Side-chain swaps in a minibinder for a nucleotidyltransferase subunit

The target is the nucleotidyltransferase substrate binding subunit from Desulfobacterales, or possibly one domain of it.

Target sequence: MEIDRQRIETYLDEIANEAMIIRSALEKSNEDIAKSPLVLRGLKYSIVLISEAIANVLQHILAKKNHVSISGYTQCFTKAKDHNIISEKLFDQLKPFSSFRNMLVHQYWRIDDKIFLANLREGIDDFQLFIKEILEIVLAND

Starting binder: SYSPEIEREIIERIERDVERLRSGSDLANAMMEVLESIKENPDPEERLRILRALLRFVESIKEAEAQ

Modelled complex:
């Protein structure tokens, strides 16, 4: 089976585009962001979009390269680490993000905005690292 | 077959195309980091193979954005 390079490219570009939107919004202070409910909703939505794109990338590679089928978002990350698709460093950095995405999807209204923004600022550079690690896998197997 | 001139031309095309895409974006930055890692591969044929794969990836992204 062969990795669909165009599919991967689309998801990585989507991650980068949403990350750019987040970085632009984070130019404001957390206090200013917290005063703008529409910006907060937009940031939470961008995280959901990134999370889905990450999962789609990992599921695709696991299926095509490792012949592993995945059920559920959290299993996706663990399997990707176990099969060396992502580094242990990146897995550890994304682990809080995985829990956070589950909260956003299932308990959207219960997220503490200060905790959300702190985690977002701490993790924003993880997406570039994810893109880099996926590119290395895809290019090595091209 | 491997040629230092061909390798240099491909690297220059990648650098130019990545700069035009979205200078400073996470995707552009990741591509440049990968390019620098490729340059350190001591096997010239493997280096060129991977460089061509990266160039195809960059060109595919350019094509998608042009739509």
């Amino acid at each position: 089976m062969e990795i669909d390079r165009q599919r991967i490219e689309t998801y990585l570009d989507e991650i980068a585009n949403e990350a750019m939107i987040i970085r632009s919004a984070l130019e404001k202070s957390n206090e200013d962001i917290a005063k703008s409910p529409l910006v907060l909703r937009g940031l939470k939505y961008s995280i959901v979009l990134i999370s889905e794109a990450i999962a789609n990338v990992l599921q695709h590679i696991l299926a095509k390269k490792n012949h592993v089928s995945i059920s559920g978002y959290t299993q996706c990350f663990t399997k990707a680490k176990d099969h060396n698709i992502i580094s242990e460093k990146l897995f550890d950095q994304l682990k809080p993000f995985s829990s956070f995405r589950n909260m956003l999807v299932h308990q959207y209204w219960r997220i503490d905005d200060k905790i959300f923004l702190a985690n977002l600022r701490e993790g924003i550079d993880d997406f570039q690292l994810f893109i880099k690690e996926i590119l290395e896998i895809v290019l090595a197997n091209d | 077959s491997y040629s230092p001139e061909i390798e240099r031309e491909i690297i220059e095309r990648i650098e130019r195309d990545v700069e035009r895409l979205r200078s400073g974006s996470d995707l552009a930055n990741a591509m440049m980091e990968v390019l620098e890692s490729i340059k350190e591969n001591p096997d010239p044929e493997e280096r060129l193979r991977i460089l061509r794969a990266l160039l195809r990836f960059v060109e595919s992204i350019k094509e998608a954005e042009a739509q």

All structures and outcomes here come from computation, and none reflects a measurement of binding.

1. The first variant carries N29H in the binder's second helix, where N29 rests against target Q128. The swap is predicted to leave the complex about as stable as before. Histidine keeps the same contact, so either polar side chain seems to serve. The starting design remains the current lead.

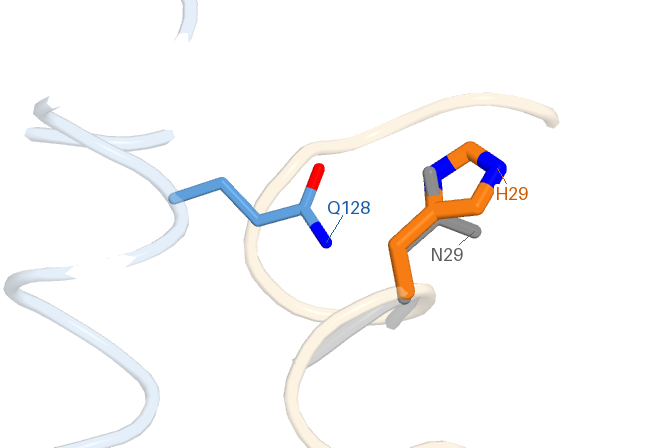
N29H beside target Q128, with the old side chain gray, the new one orange and the target blue. Each close-up shows one of several predicted models, with close polar atoms joined by dashes; the text follows the consensus of the predictions, so the two can differ.

2. R22E changes a binder loop residue that hydrogen-bonds to target N17, and F57N replaces a third-helix ring lying on target R5, E9 and L135. The pair is predicted to destabilize the complex greatly, and no reliable pose emerges. Charge reversal or lost hydrophobic bulk could each be responsible.

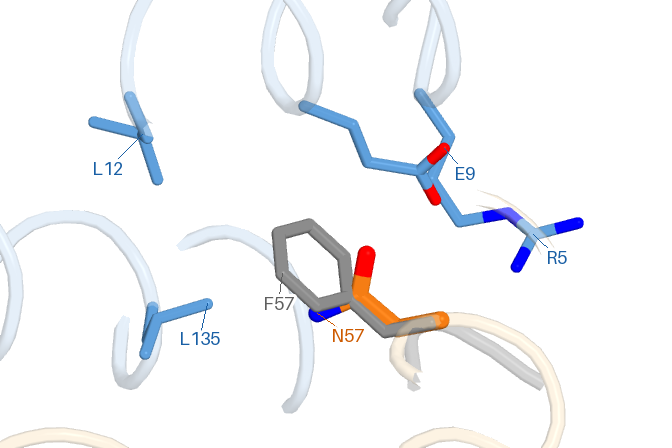
F57N overlaid on the earlier pose, near target R5, E9, L12 and L135.

3. L27F enlarges a second-helix residue touching target D13, while F57Q removes the ring from target R5, E9 and L135. Together they are predicted to destabilize the complex severely, leaving its arrangement uncertain. A polar amide may suit the L135 surface poorly, though F27 could also be too bulky.

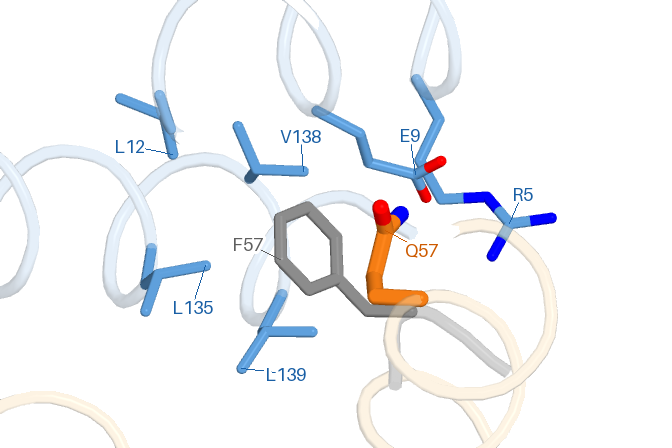
F57Q overlaid on the earlier pose, near target R5, E9, L135 and V138.

4. A30D alters a second-helix alanine nestled against target I131 and K132. This swap alone is predicted to destabilize the complex sharply, with no dependable placement of the binder. Aspartate probably crowds the site and buries a charge beside isoleucine.

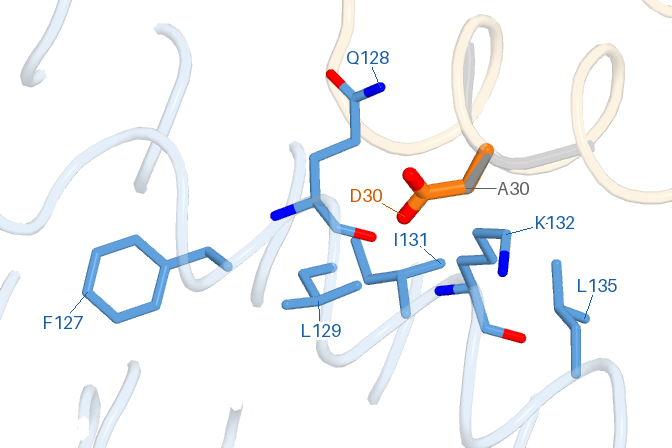
A30D overlaid on the earlier pose, near target Q128, I131, K132 and L135.

5. A30K revisits the site on target I131 and K132. It comes with R56M, at an arginine that salt-bridges target D142 and makes a backbone hydrogen bond to the like-charged target R5. The variant is predicted to destabilize the complex heavily and yields no trustworthy pose. Position 30 may lack room for either charge, but the lost salt bridge could also matter.

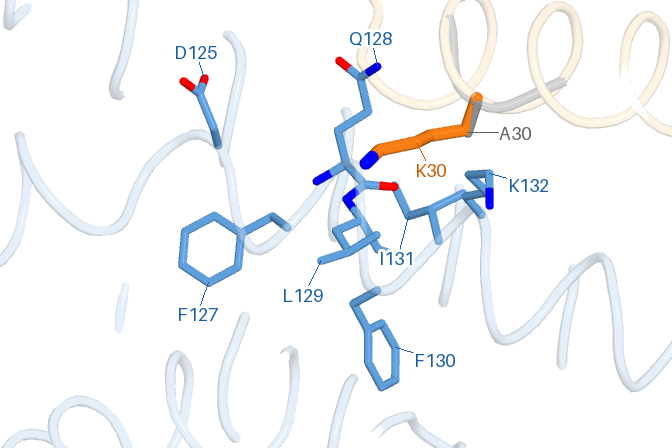
A30K overlaid on the earlier pose, near target F127, Q128, I131 and K132.

6. A64M lengthens a residue late in the third helix that has no consistent target contact. It is predicted to stabilize the complex greatly. M64 reaches target E9 and T10, and binder F57 trades target R5 for L12. The flexible methionine likely extends the interface over the carbon portions of these polar residues. This variant becomes the current lead.

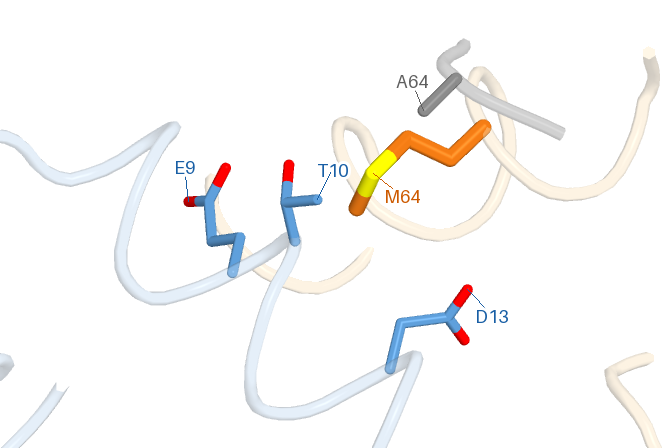
A64M with target E9, T10 and D13.

7. L27I changes the leucine on target D13, and S37D changes a second-helix serine that only grazes target E136. The combination is predicted to destabilize the complex. I27 settles against target L12, A16 and I131, and binder N29 gains a hydrogen bond to target Q128. D37 forms a salt bridge with target K132 but sits close to E136, whose repulsion may outweigh those gains.

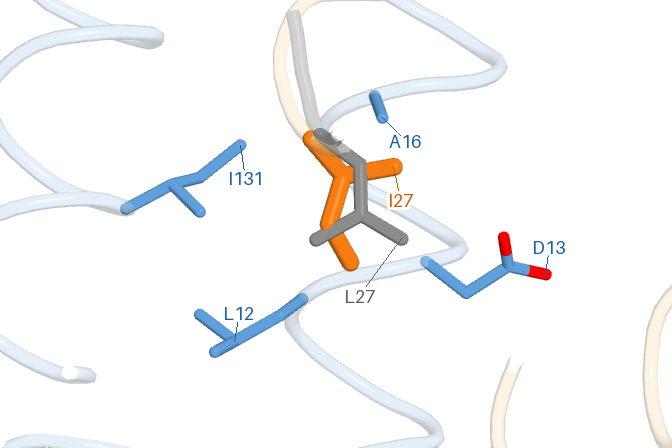
L27I with target L12, D13, A16 and I131.

8. S37D, at the serine skimming target E136, is now paired with S60R, at a third-helix serine hydrogen-bonded to target E9. These swaps are predicted to destabilize the complex substantially. R60 salt-bridges target E9, and D37 again lies between the attraction of K132 and the repulsion of E136. Binder R22 loses its bond to target N17, and binder F57 leaves target L12. D37 is a common suspect in both variants, although it is never tested alone.

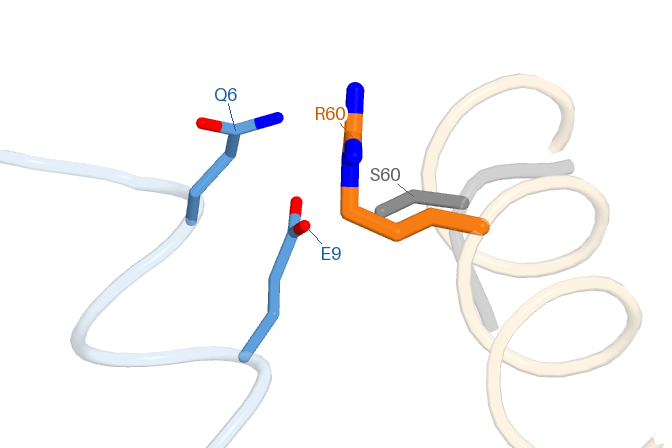
S60R with target Q6 and E9.

9. A53I enlarges a third-helix alanine that touches target D142. The swap is predicted to destabilize the complex markedly, and the binder finds no reliable position. A branched side chain may not fit these particular surroundings, with the bulky binder F57 one turn away.

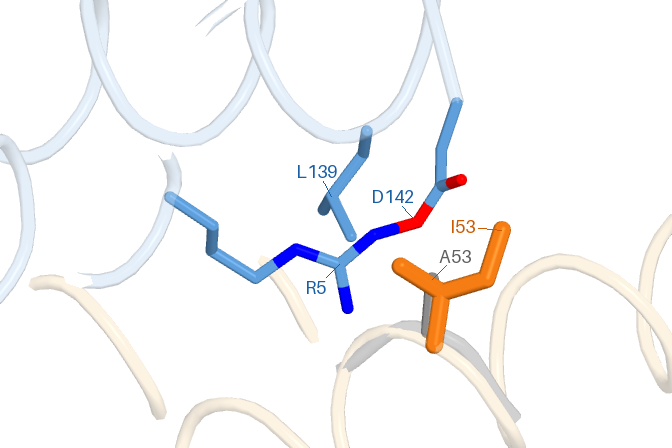
A53I with target R5, L139 and D142.

10. L27I, at the contact with target D13, is combined with F57M, whose ring lies on target E9, L12 and L135 in the current lead. The pair is predicted to destabilize the complex strongly. Both swaps preserve hydrophobic character, and without a credible pose the contacts offer no explanation.

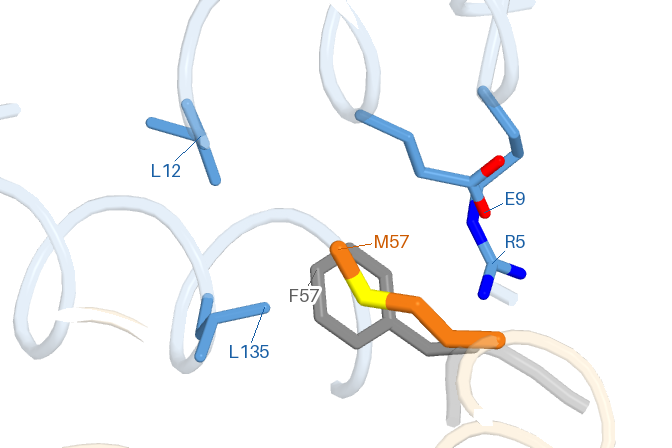
F57M overlaid on the earlier pose, near target R5, E9, L12 and L135.

11. V34Q replaces a second-helix valine set against target K132 and L135, and E65F removes a third-helix negative charge near target D13. This variant is predicted to destabilize the complex greatly and has no well-defined pose. A longer, polar residue on L135 may cost more than relieving the repulsion gains, but the two effects cannot be separated.

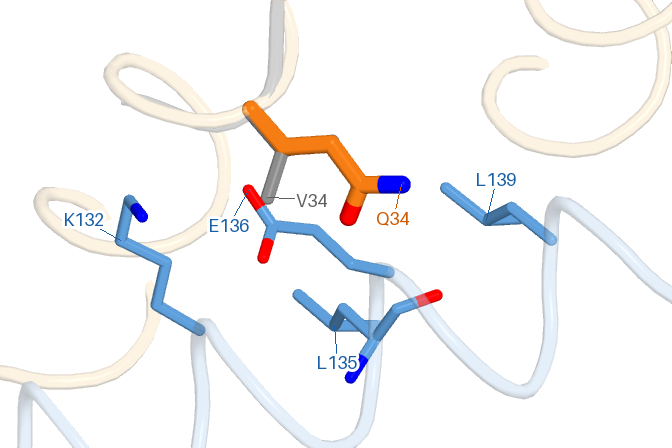
V34Q overlaid on the earlier pose, near target K132, L135, E136 and L139.

12. R22Y and R49M replace two binder arginines. In the current lead, R22 salt-bridges target D13, hydrogen-bonds to N17 and leans on M20, while R49 in the third helix bonds to the backbone of target A140 and D142. Their replacement is predicted to destabilize the complex severely, leaving the docking unresolved. Polar anchoring is probably weakened at both ends of the site.

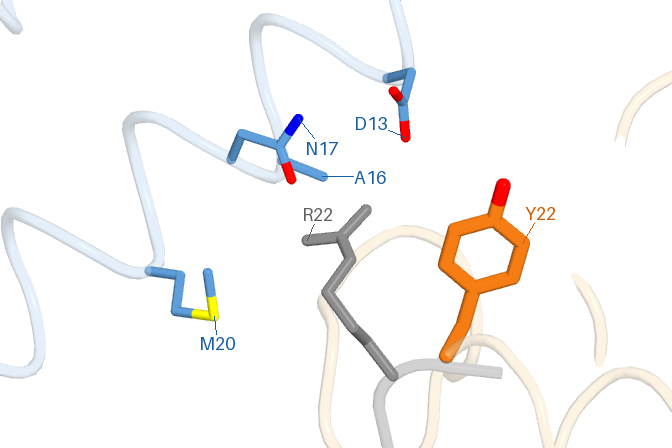
R22Y overlaid on the earlier pose, near target D13, A16, N17 and M20.

13. L27I, again at the leucine on target D13, is joined by I50K, at a third-helix residue that just brushes target L139. The variant is predicted to stabilize the complex. I27 fits against target L12, A16 and I131, while K50 makes only glancing contact with L139. Binder R49 gains a bond to the target L139 backbone, and binder L54 meets target L135. The hydrophobic packing of I27 plausibly helps, yet it also appears in variant 7, so its partner seems to matter. Both swaps enter the current lead.

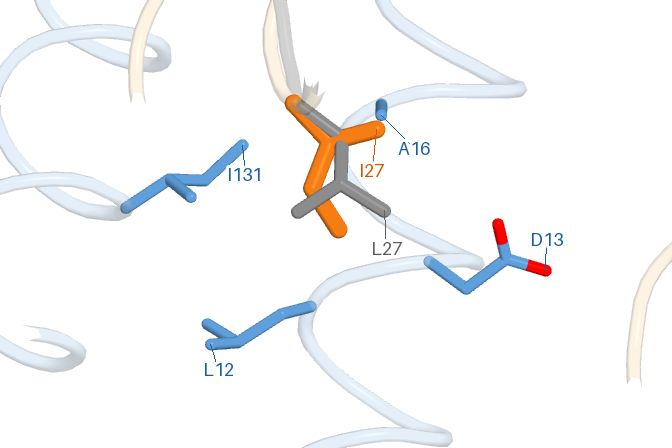
L27I with target L12, D13, A16 and I131.

14. A53I and F57M now come together. A53 touches target D142 and makes a backbone hydrogen bond to R5, while F57 covers target E9, L12 and L135. The pair is predicted to stabilize the complex. I53 contacts target R5, L139 and D142, and M57 spans R5, E9, L135 and V138. Binder M31 and K50 take up target L135 and L139 as binder L54 releases both, and binder S23 bonds to target D13.

Each swap appears earlier in an unfavorable variant. The slimmer methionine may make room for isoleucine, which in turn fills space left by the ring, although the background now also includes K50. Both are carried into the current lead.

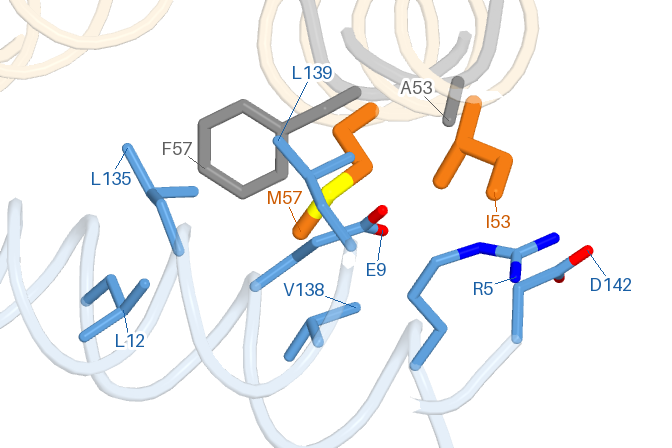
F57M and A53I with target R5, E9, L135, V138, L139 and D142.

15. S60R replaces the serine bonded to target E9, and I61V shortens its neighbor, which lies on target E9 and D13. Little change in the stability of the complex is predicted. R60 salt-bridges E9, while V61 touches only E9. Binder R22 and N29 gain contacts, whereas binder S23, M31 and M57 each lose one. The gains and losses may cancel, and the current lead stands.

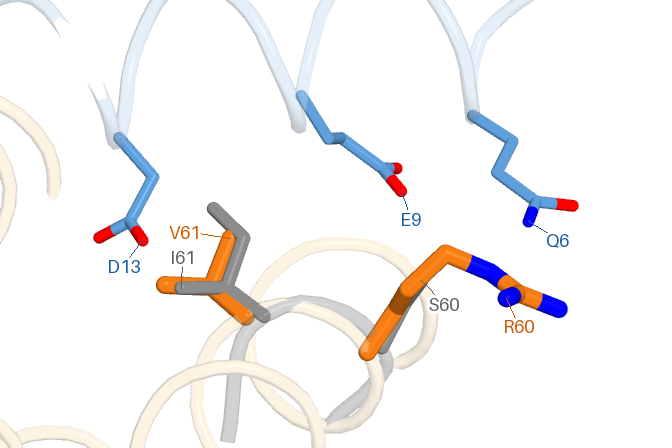
S60R and I61V with target Q6, E9 and D13.

16. S23A removes the hydroxyl from a binder loop serine that hydrogen-bonds to target D13 and, backbone to backbone, to N17. The swap is predicted neither to stabilize nor to destabilize the complex appreciably. A23 has no lasting contact, while binder R22 comes to rest on target M20. The serine's bonds seem dispensable, but the swap is not kept.

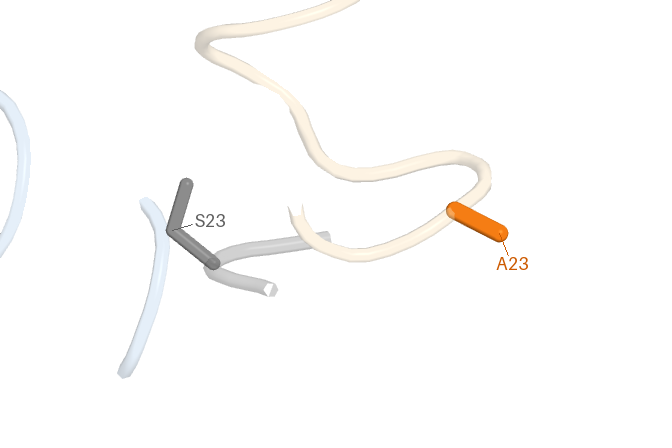
S23A, with the old binder overlaid on the new pose and no target residue close enough to draw.

17. N29L and A30L put leucines where the binder meets target Q128 and target I131 and K132, respectively. They are predicted to destabilize the complex sharply, with no convincing pose. Every larger residue tried at 30 accompanies a large loss, which suggests limited space, though L29 may contribute here.

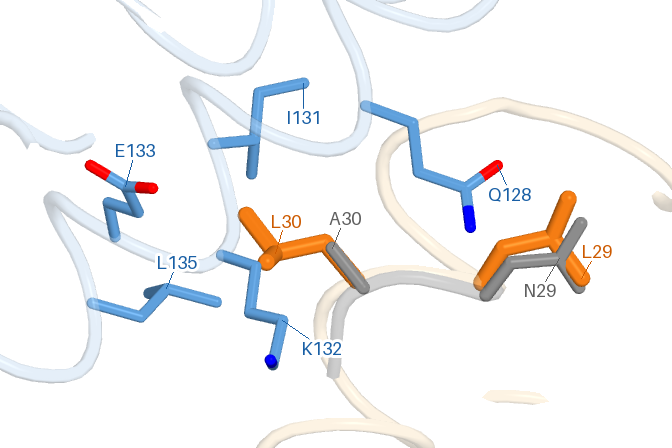
A30L and N29L overlaid on the earlier pose, near target Q128, I131, K132 and L135.

18. E33Y replaces a second-helix glutamate that hydrogen-bonds to target Q128 and lies along K132, and K50H replaces the lysine on target L139. The variant is predicted to destabilize the complex greatly, and its pose is uncertain. Rigid rings may fit less well than the flexible chains they replace, but neither swap is isolated.

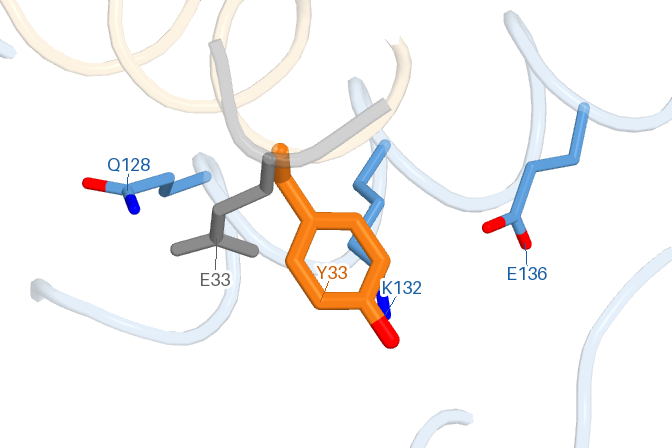
E33Y overlaid on the earlier pose, near target Q128, K132 and E136.

The best design is variant 14, carrying L27I, I50K, A53I, F57M and A64M. Its interface is modelled with confidence, and its complex is predicted to be far more stable than the starting one.

Final binder: SYSPEIEREIIERIERDVERLRSGSDIANAMMEVLESIKENPDPEERLRKLRILLRMVESIKEMEAQ

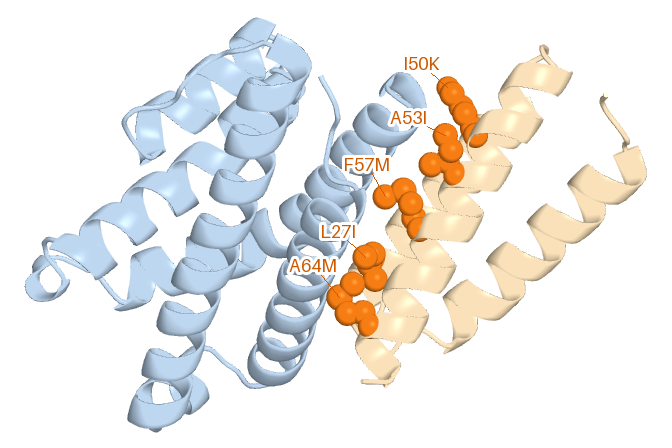
The final complex, with the target pale blue, the binder pale orange and side chains that differ from the start as orange spheres.

Against this target, the predictions favor closely fitted nonpolar side chains on the binder's second and third helices. I27 lies on target L12, A16 and I131, a small A30 on I131 and K132, and M31 and V34 on L135. I53 and M57 are favored as a pair over target R5, L135, V138 and L139, with K50 also on L139. The clearest single gain is M64 reaching target E9 and T10.

Polar binder contacts remain around this core: D26 with target R23, E33 with Q128, R49 with the L139 backbone and D142, and S60 with E9. Binder positions 23 and 29 tolerate the modest single swaps tried, and an added salt bridge from position 60 shows no net benefit.

The predictions argue against bulk or charge at binder position 30. Less firmly, since the evidence comes from paired swaps, they disfavor polar residues at 34 and 57, an acid at 37 beside target E136, and removing the arginines at 22 and 49 together. Hydrophobic swaps are best judged alongside their neighbors, because the same swap can fare very differently in a new setting.